The target is a zinc finger CHC2-type domain-containing protein from Pseudomonadota.

Target sequence: MARIPDDELNRLKSEISVQRLAEAAGIELKRHGADLIGLCPFHDDHEPSLVISPKKNLWHCLGACQTGGSVIDWVMKREGISFRHAVERLRTDVSSLSR

Starting nanobody, numbered sequentially along its chain: QVQLQESGGGLVQAGGSLRLSCAASGNTDLTDLMGWYRQAPGKEREFVAAITRGGLTGYADSVKGRFTISRDNAKNTVYLQMNSLKPEDTAVYYCASLFDGYWGQGTQVTVSS

Backbone model:
């Protein structure tokens, strides 16, 4: 499979906000210093374990799933799809990711 | 770039305590989410605990109630207080910058019965 150019990956990571994707998915986020916290959507969570850095545009779960990354990693985990397919989703239809 | 230096490991009897330290130097903007992992011989590296700059913590079930992660932001240092140690806690403990993927060299903790 051909490598996706670094410039394109950087563009997606700069143009698409993890915070916005999380809010669009219905996650309630609270301010926690420079970070945002909320319930992780990727496991059954009764305490806040999702951490989002708006400055770095990165996320991480401190709970059961112990995973994180960029908006690309978010879509991969949310949709259960490959890196390539997640990039395609982000290029073409960001609004459908709110589900 | 951030450099992470662990210290405080050693040999301790079961039921004992140790306190690990992780000093961060360089670009400390890369320390917003810090954590501890461990790896026993022949096993996969496993999560132990993590802490945000604001003090939100998370723990593996196997260490909840026995280990406490904390940090001193002025010193750019993260701590792991390990109480009620068991032989199964024996491992190399690694400090990590979770958002940014930086790792320390590790410090050995050995718990003897």
């Amino acid at each position: 499979m051909a490598r996706i150019p670094d410039d394109e990956l950087n563009r997606l990571k700069s143009e698409i906000s993890v915070q916005r994707l999380a809010e669009a998915a219905g996650i309630e986020l609270k301010r926690h210093g420079a970070d945002l916290i909320g319930l992780c959507p990727f496991h059954d969570d009764h305490e806040p374990s999702l951490v989002i850095s708006p400055k770095k545009n990165l996320w991480h779960c401190l709970g059961a799933c112990q995973t994180g990354g960029s908006v690309i990693d978010w879509v991969m985990k949310r949709e259960g799809i490959s890196f390539r397919h997640a990039v395609e989703r982000l290029r073409t239809d960001v609004s459908s990711l709110s589900r | 770039q951030v450099q992470l230096q662990e210290s405080g490991g050693g040999l301790v009897q079961a039921g004992g305590s140790l306190r690990l330290s992780c000093a961060a130097s360089g670009n400390t903007d890369l320390t917003d989410l810090m954590g501890w992992y461990r790896q026993a011989p022949g096993k996969e590296r496993e999560f132990v605990a993590a802490i945000t700059r604001g003090g939100l913590t998370g723990y593996a079930d196997s260490v909840k109630g026995r280990f406490t992660i904390s940090r001193d932001n002025a010193k750019n240092t993260v701590y792991l207080q390990m109480n009620s140690l068991k032989p199964e806690d024996t491992a190399v403990y690694y400090c990590a910058s979770l958002f940014d993927g930086y790792w320390g060299q590790g410090t050995q903790v050995t718990v003897s019965s």

All structures and binding effects described here are computed predictions, not measurements.

## Mutant 1: position 98

Q: What follows from changing the binder's leucine 98 to asparagine, in CDR3?

A: The mutant is a far poorer predicted binder than the starting design, which remains the current lead. Leu98 packs against the target's His60, whereas with Asn98 no reliable complex emerges. A polar amide probably makes a poor replacement for a hydrocarbon surface against the histidine ring.

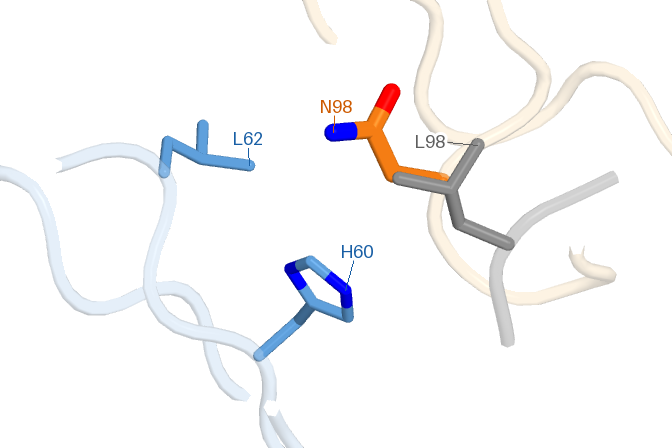
Leucine 98 to asparagine near the target's His60 and Leu62, with the old side chain gray, the new one orange and target residues blue. These views use one predicted model apiece and draw its polar contacts as dashes; the discussion ignores those that don't recur across predictions.

## Mutant 2: position 98

Q: How does changing the binder's leucine 98 to valine compare?

A: The substitution is predicted to be tolerated, without displacing the current lead. Val98 rests against the target's His60 just as leucine does. Taken with the asparagine result, this suggests that nonpolar character matters more here than exact length.

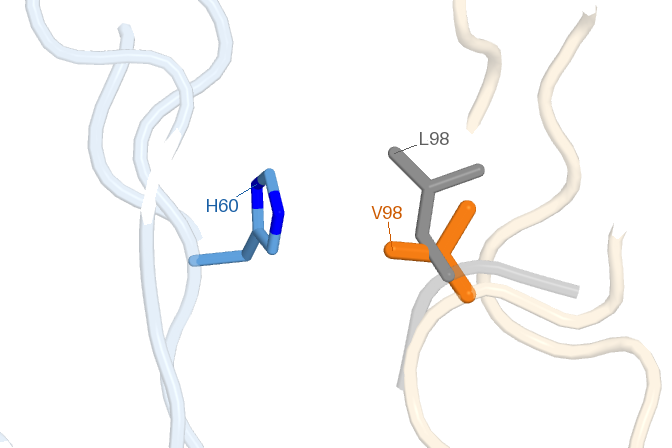
Leucine 98 to valine beside the target's His60.

## Mutant 3: position 54

Q: In CDR2, what is the effect of changing glycine 54 to serine?

A: Predicted affinity is essentially unchanged, and the current lead stays. Gly54 only grazes the target's His32, while Ser54 forms a hydrogen bond to it. The binder's Thr52 loses its own hydrogen bond to that histidine, so one bond may simply replace another.

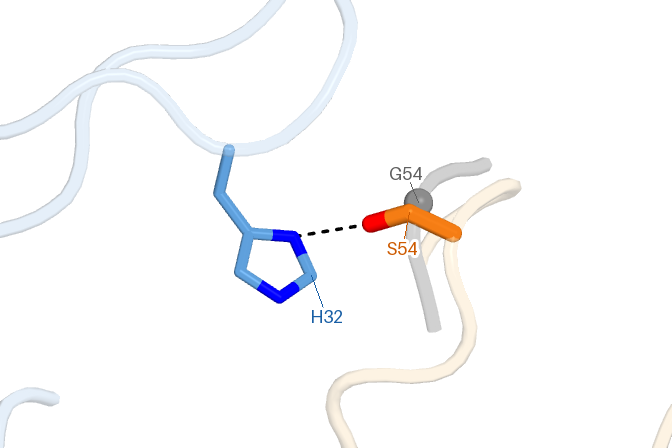
Glycine 54 to serine beside the target's His32.

## Mutant 4: position 100

Q: What happens on changing aspartate 100 to lysine in CDR3?

A: This substitution is predicted to be severely damaging and is discarded. Asp100 forms a salt bridge with the target's Lys56, and the lysine mutant cannot be placed on the target with confidence. Reversing the charge likely turns attraction into repulsion.

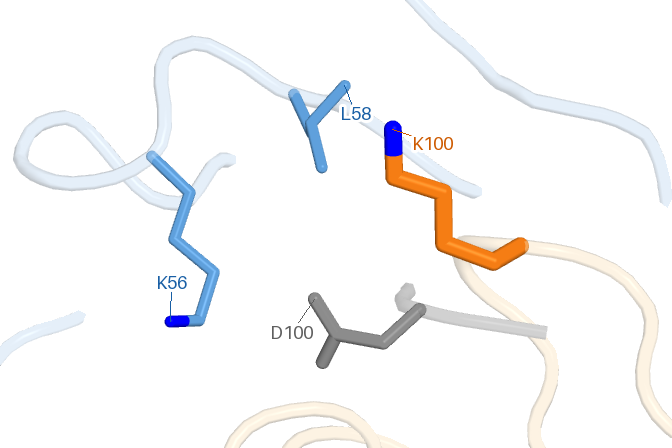
Aspartate 100 to lysine near the target's Lys56 and Leu58.

## Mutant 5: position 54

Q: How does the binder fare with a change of glycine 54 to glutamine?

A: It outperforms the starting design in silico and becomes the current lead. Where glycine makes only glancing contact with the target's His32, Gln54 packs against both His32 and Gly33. The longer side chain may help by covering more of this surface.

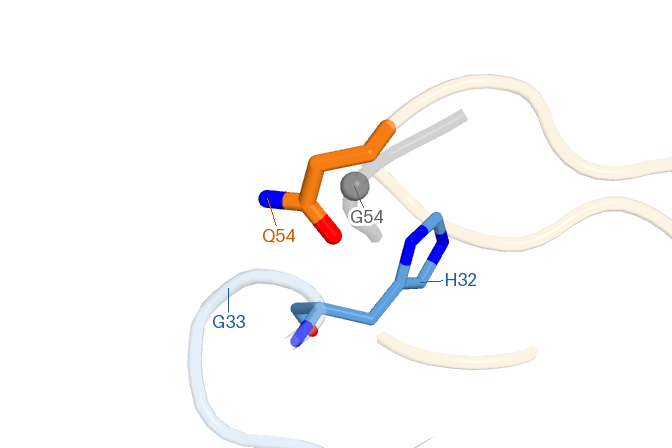
Glycine 54 to glutamine with the target's His32 and Gly33.

## Mutant 6: position 100

Q: With Gln54 in place, what comes of changing the binder's aspartate 100 to valine?

A: Predicted affinity is much lower, so the current lead is kept. Asp100 both packs against the target's Lys56 and pairs with its charge, while Val100 yields no dependable binding pose. Since a neutral side chain fares badly too, the acid itself appears to matter.

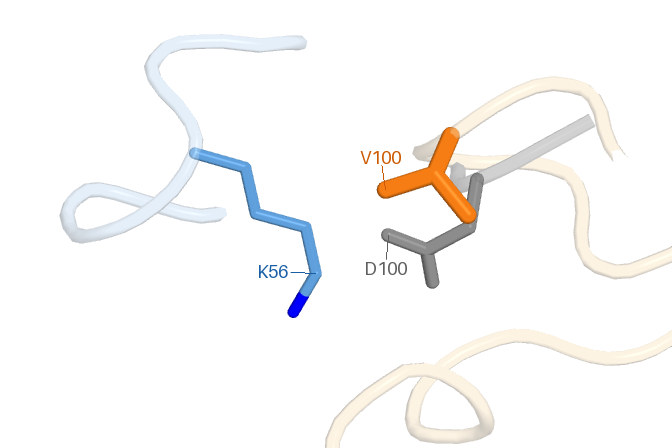
Aspartate 100 to valine near the target's Lys56.

## Mutant 7: position 32

Q: What does changing aspartate 32 to phenylalanine do in CDR1?

A: It is predicted to destabilize the complex greatly and is not retained. The binder's Asp32 sits near the like-charged target Asp35 but also forms a salt bridge with the target's Lys56. With Phe32, the binding mode becomes uncertain. Losing the bridge, or accommodating a bulky ring, probably costs more than relieving the repulsion saves.

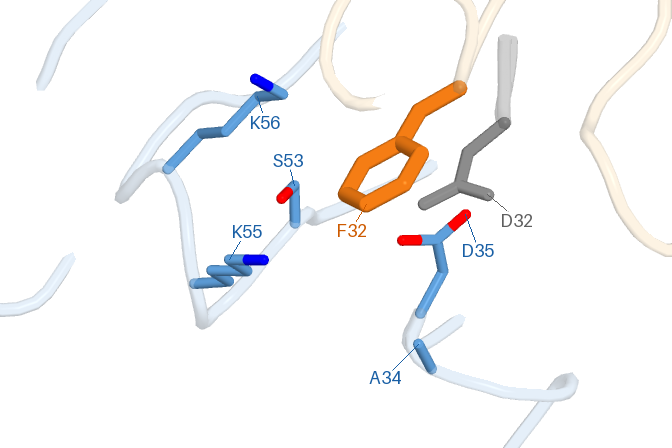
Aspartate 32 to phenylalanine near the target's Asp35, Lys55 and Lys56.

## Mutant 8: position 33

Q: What is the result of changing leucine 33 to alanine, also in CDR1?

A: The mutant underperforms badly in silico, leaving the current lead in place. Leu33 lies against the target's His60 and Leu62, and no trustworthy pose is found with Ala33. A methyl group is presumably too small to fill that space.

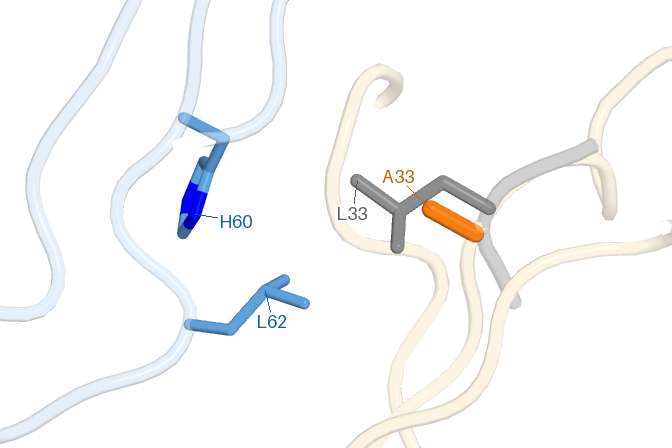
Leucine 33 to alanine with the target's His60 and Leu62.

## Mutant 9: positions 52 and 100

Q: What happens when two substitutions are combined, threonine 52 to leucine in CDR2 and aspartate 100 to glutamate in CDR3?

A: The pair is predicted to be neutral and is not carried forward. Leu52 keeps threonine's packing on the target's Val51 but loses the hydrogen bond and packing with its His32. Glu100 preserves the salt bridge to target Lys56, though not the packing. Among other shifts, the binder's Tyr37 gains a hydrogen bond to target Gln66. Gains and losses may cancel, but the two substitutions cannot be judged separately.

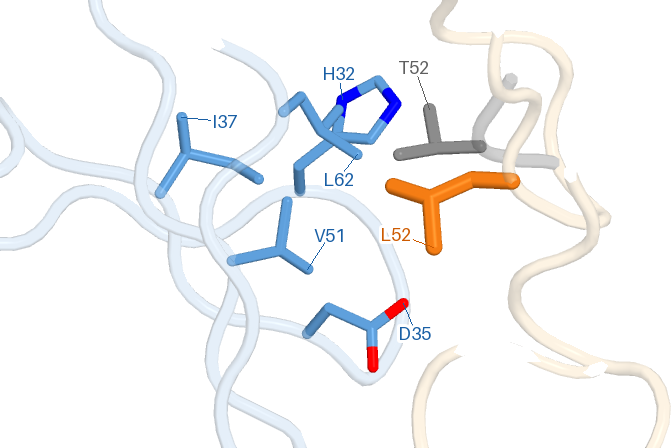
Threonine 52 to leucine near the target's His32, Asp35 and Val51.

## Mutant 10: position 59

Q: How does changing tyrosine 59 to isoleucine in CDR2 affect the design?

A: Predicted affinity stays about level, and the current lead stands. The binder's Tyr59 merely brushes the target's Leu62 and Gln66, and Ile59 brushes only Leu62. Such a peripheral position probably has little to gain or lose.

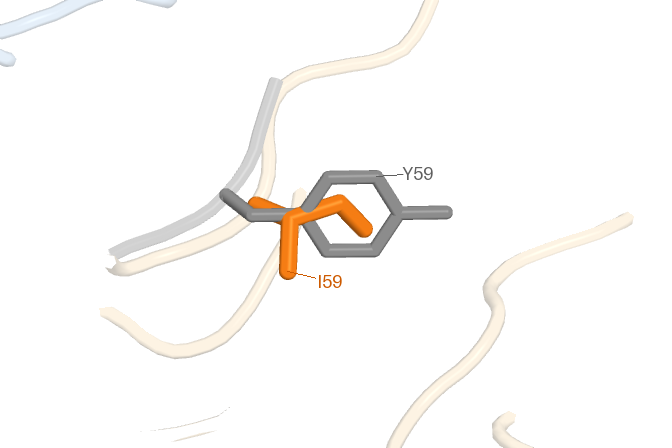
Tyrosine 59 to isoleucine, with no target residue near enough to be drawn.

## Mutant 11: position 56

Q: What is the effect of changing leucine 56 to phenylalanine in CDR2?

A: The mutant is a far better predicted binder and takes over as the current lead, retaining Gln54. In the previous lead, the binder's Leu56 packs only on target Leu62. Phe56 also reaches the target's His32, Ile37 and Val51, suggesting that its broad ring fills this largely nonpolar patch more completely. The binder's Ala50 now meets target Leu62, and its Asp32 is no longer close to the like-charged target Asp35, although its Thr52 lets go of target His32.

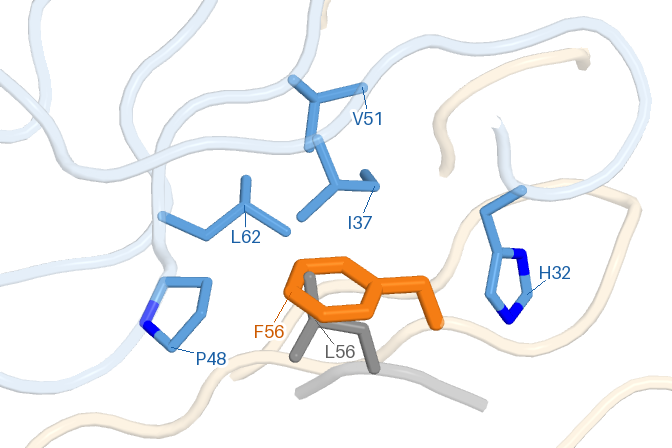
Leucine 56 to phenylalanine among the target's His32, Ile37, Val51 and Leu62.

## Mutant 12: position 56

Q: What follows from changing the binder's phenylalanine 56 to valine?

A: Predicted affinity is sharply lower, so Phe56 is kept. Val56 still touches the target's His32 but gives up Ile37, Val51 and Leu62. The binder's Ala50 also loses its packing on target Leu62. Being hydrophobic seems insufficient here without the size to span the patch.

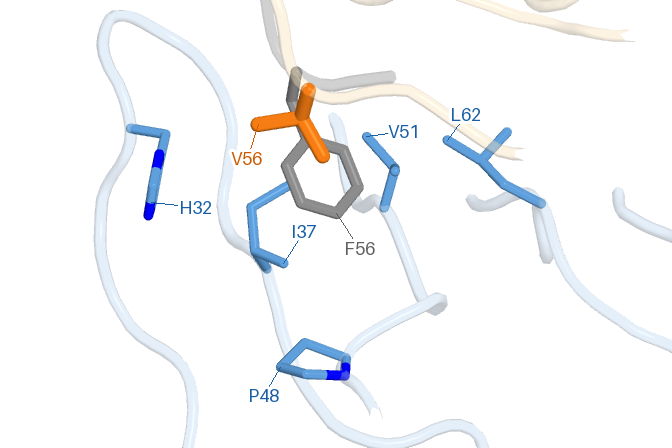
Phenylalanine 56 to valine among the target's His32, Ile37, Val51 and Leu62.

## Mutant 13: positions 54 and 100

Q: How does the binder respond to changing glutamine 54 to glycine together with aspartate 100 to glutamate?

A: The combination is predicted to be advantageous and becomes the current lead, with Phe56 retained. Gln54, which by now packs only on the target's Gly33, gives way to a glycine that skims target His32. Glu100 maintains the salt bridge with target Lys56. Elsewhere, the binder's Tyr37 hydrogen-bonds to target Gln66, its Phe47 packs on target Leu62, and its Thr52 packs on target Asp35. The interface may settle more closely overall, but neither substitution can take the credit alone.

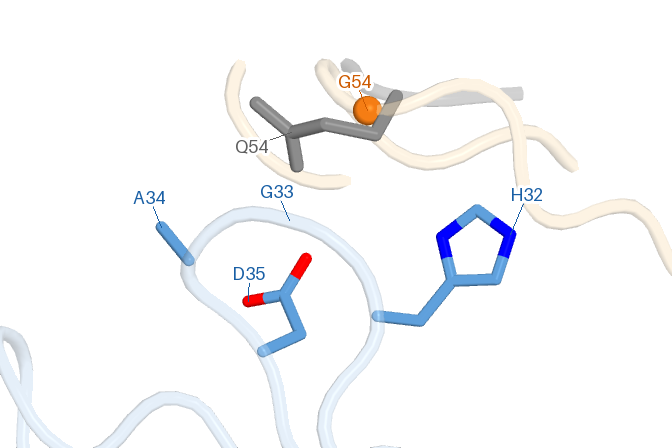
Glutamine 54 to glycine near the target's His32 and Gly33.

## Mutant 14: position 30

Q: In CDR1, what comes of changing leucine 30 to isoleucine?

A: The substitution is predicted to be tolerated but brings no clear benefit, so it is left out. Either side chain makes only marginal contact with the target's Lys56. The binder's Asp29 gains a salt bridge to target Lys55 while its Thr52 loses contact with target Asp35, changes that may offset each other.

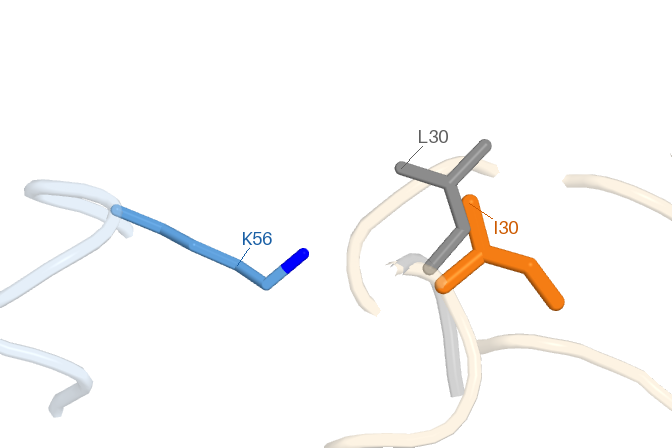
Leucine 30 to isoleucine near the target's Lys56.

## Mutant 15: position 99

Q: What does changing phenylalanine 99 to leucine do in CDR3?

A: It is predicted to destabilize the complex strongly, and the current lead is unchanged. Phe99 nestles against the target's Ser53, Lys56, Leu58, Trp59 and His60, of which Leu99 keeps only Leu58 and Trp59. The shorter, branched side chain probably cannot cover the surface that the flat ring does.

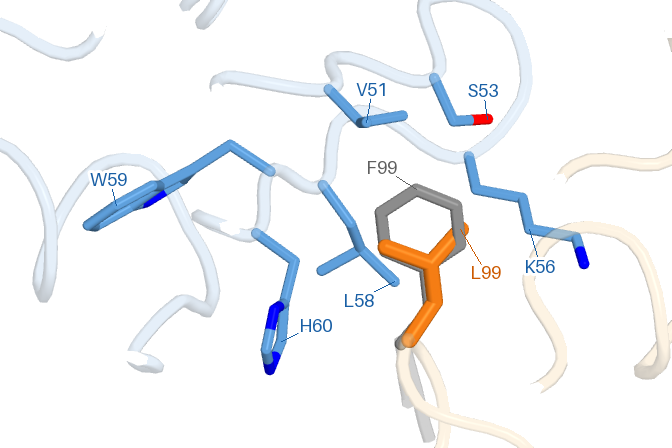
Phenylalanine 99 to leucine with the target's Ser53, Lys56, Leu58, Trp59 and His60.

## Mutant 16: position 99

Q: And what of changing the binder's phenylalanine 99 to methionine?

A: This mutant underperforms the current lead in silico, though less severely than the leucine version, and is set aside. Met99 keeps the target's Ser53, Leu58, Trp59 and His60 and adds Val51, but loses Lys56. The binder's Asp32 also stops packing on that lysine. Methionine's reach may recover some of the fit, while a rigid aromatic ring appears to suit the site better.

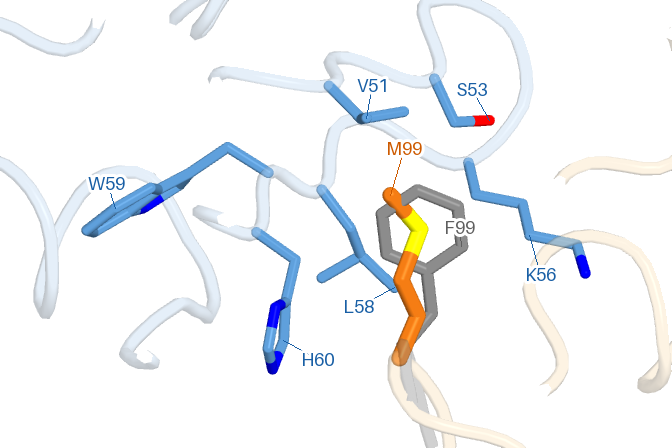
Phenylalanine 99 to methionine with the target's Val51, Ser53, Lys56, Leu58, Trp59 and His60.

## Mutant 17: positions 54 and 56

Q: What is the result of changing glycine 54 to leucine along with phenylalanine 56 to tyrosine, both in CDR2?

A: The double mutant is a much poorer predicted binder and is not adopted. Leu54 packs on the target's His32 and Gly33, where glycine makes scant contact. Tyr56 keeps the target's His32 and Ile37, packs on its Pro48 and hydrogen-bonds to that proline's backbone, but leaves target Val51 and Leu62. The binder's Tyr37 also loses its hydrogen bond to target Gln66. The hydroxyl may draw the ring away from the nonpolar patch, although Leu54 could also be responsible.

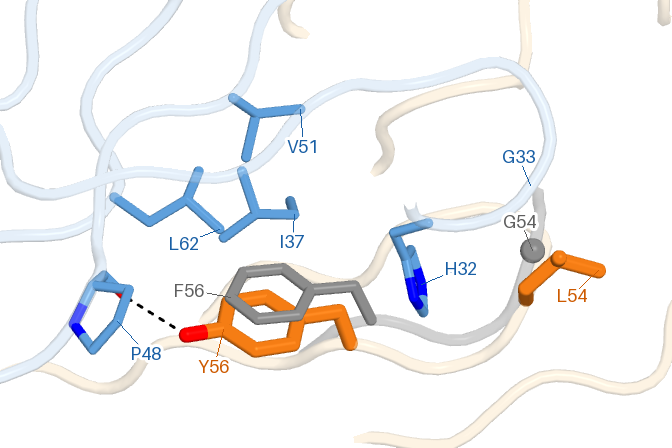
Phenylalanine 56 to tyrosine and glycine 54 to leucine near the target's His32, Gly33, Ile37, Pro48, Val51 and Leu62.

## What the target wants

The best design overall is mutant 13, a far better predicted binder than the start, with a confidently modelled interface. It differs from the start by leucine 56 to phenylalanine and aspartate 100 to glutamate.

Final sequence: QVQLQESGGGLVQAGGSLRLSCAASGNTDLTDLMGWYRQAPGKEREFVAAITRGGFTGYADSVKGRFTISRDNAKNTVYLQMNSLKPEDTAVYYCASLFEGYWGQGTQVTVSS

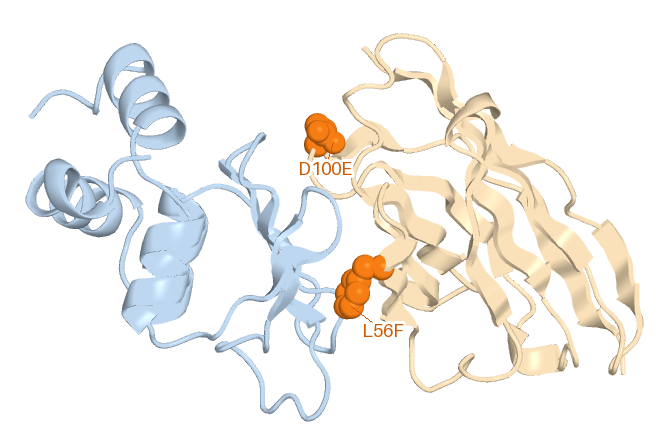
The whole final complex, with the target pale blue, the binder pale orange and the side chains that differ from the start as orange spheres.

The predictions favor phenylalanine at binder position 56, covering the target's His32, Ile37, Val51 and Leu62, and at position 99, against the target's stretch from Ser53 to His60. Beside target His60, they favor nonpolar side chains: leucine at binder position 33, and leucine or valine at 98.

Around the target's Lys55 and Lys56 they favor acids, with aspartate at binder position 32 and glutamate or aspartate at 100. Binder positions 30 and 59 accept isoleucine with little predicted effect, and the preference at 54 may depend on its neighbors.

The changes to avoid, by these predictions, are shrinking the binder's side chain at 33 or 56, replacing its ring at 99, putting a polar amide at 98, and removing the negative charge at 32 or 100. A new hydrogen bond is no guarantee of higher predicted affinity, especially if nonpolar packing is lost along the way.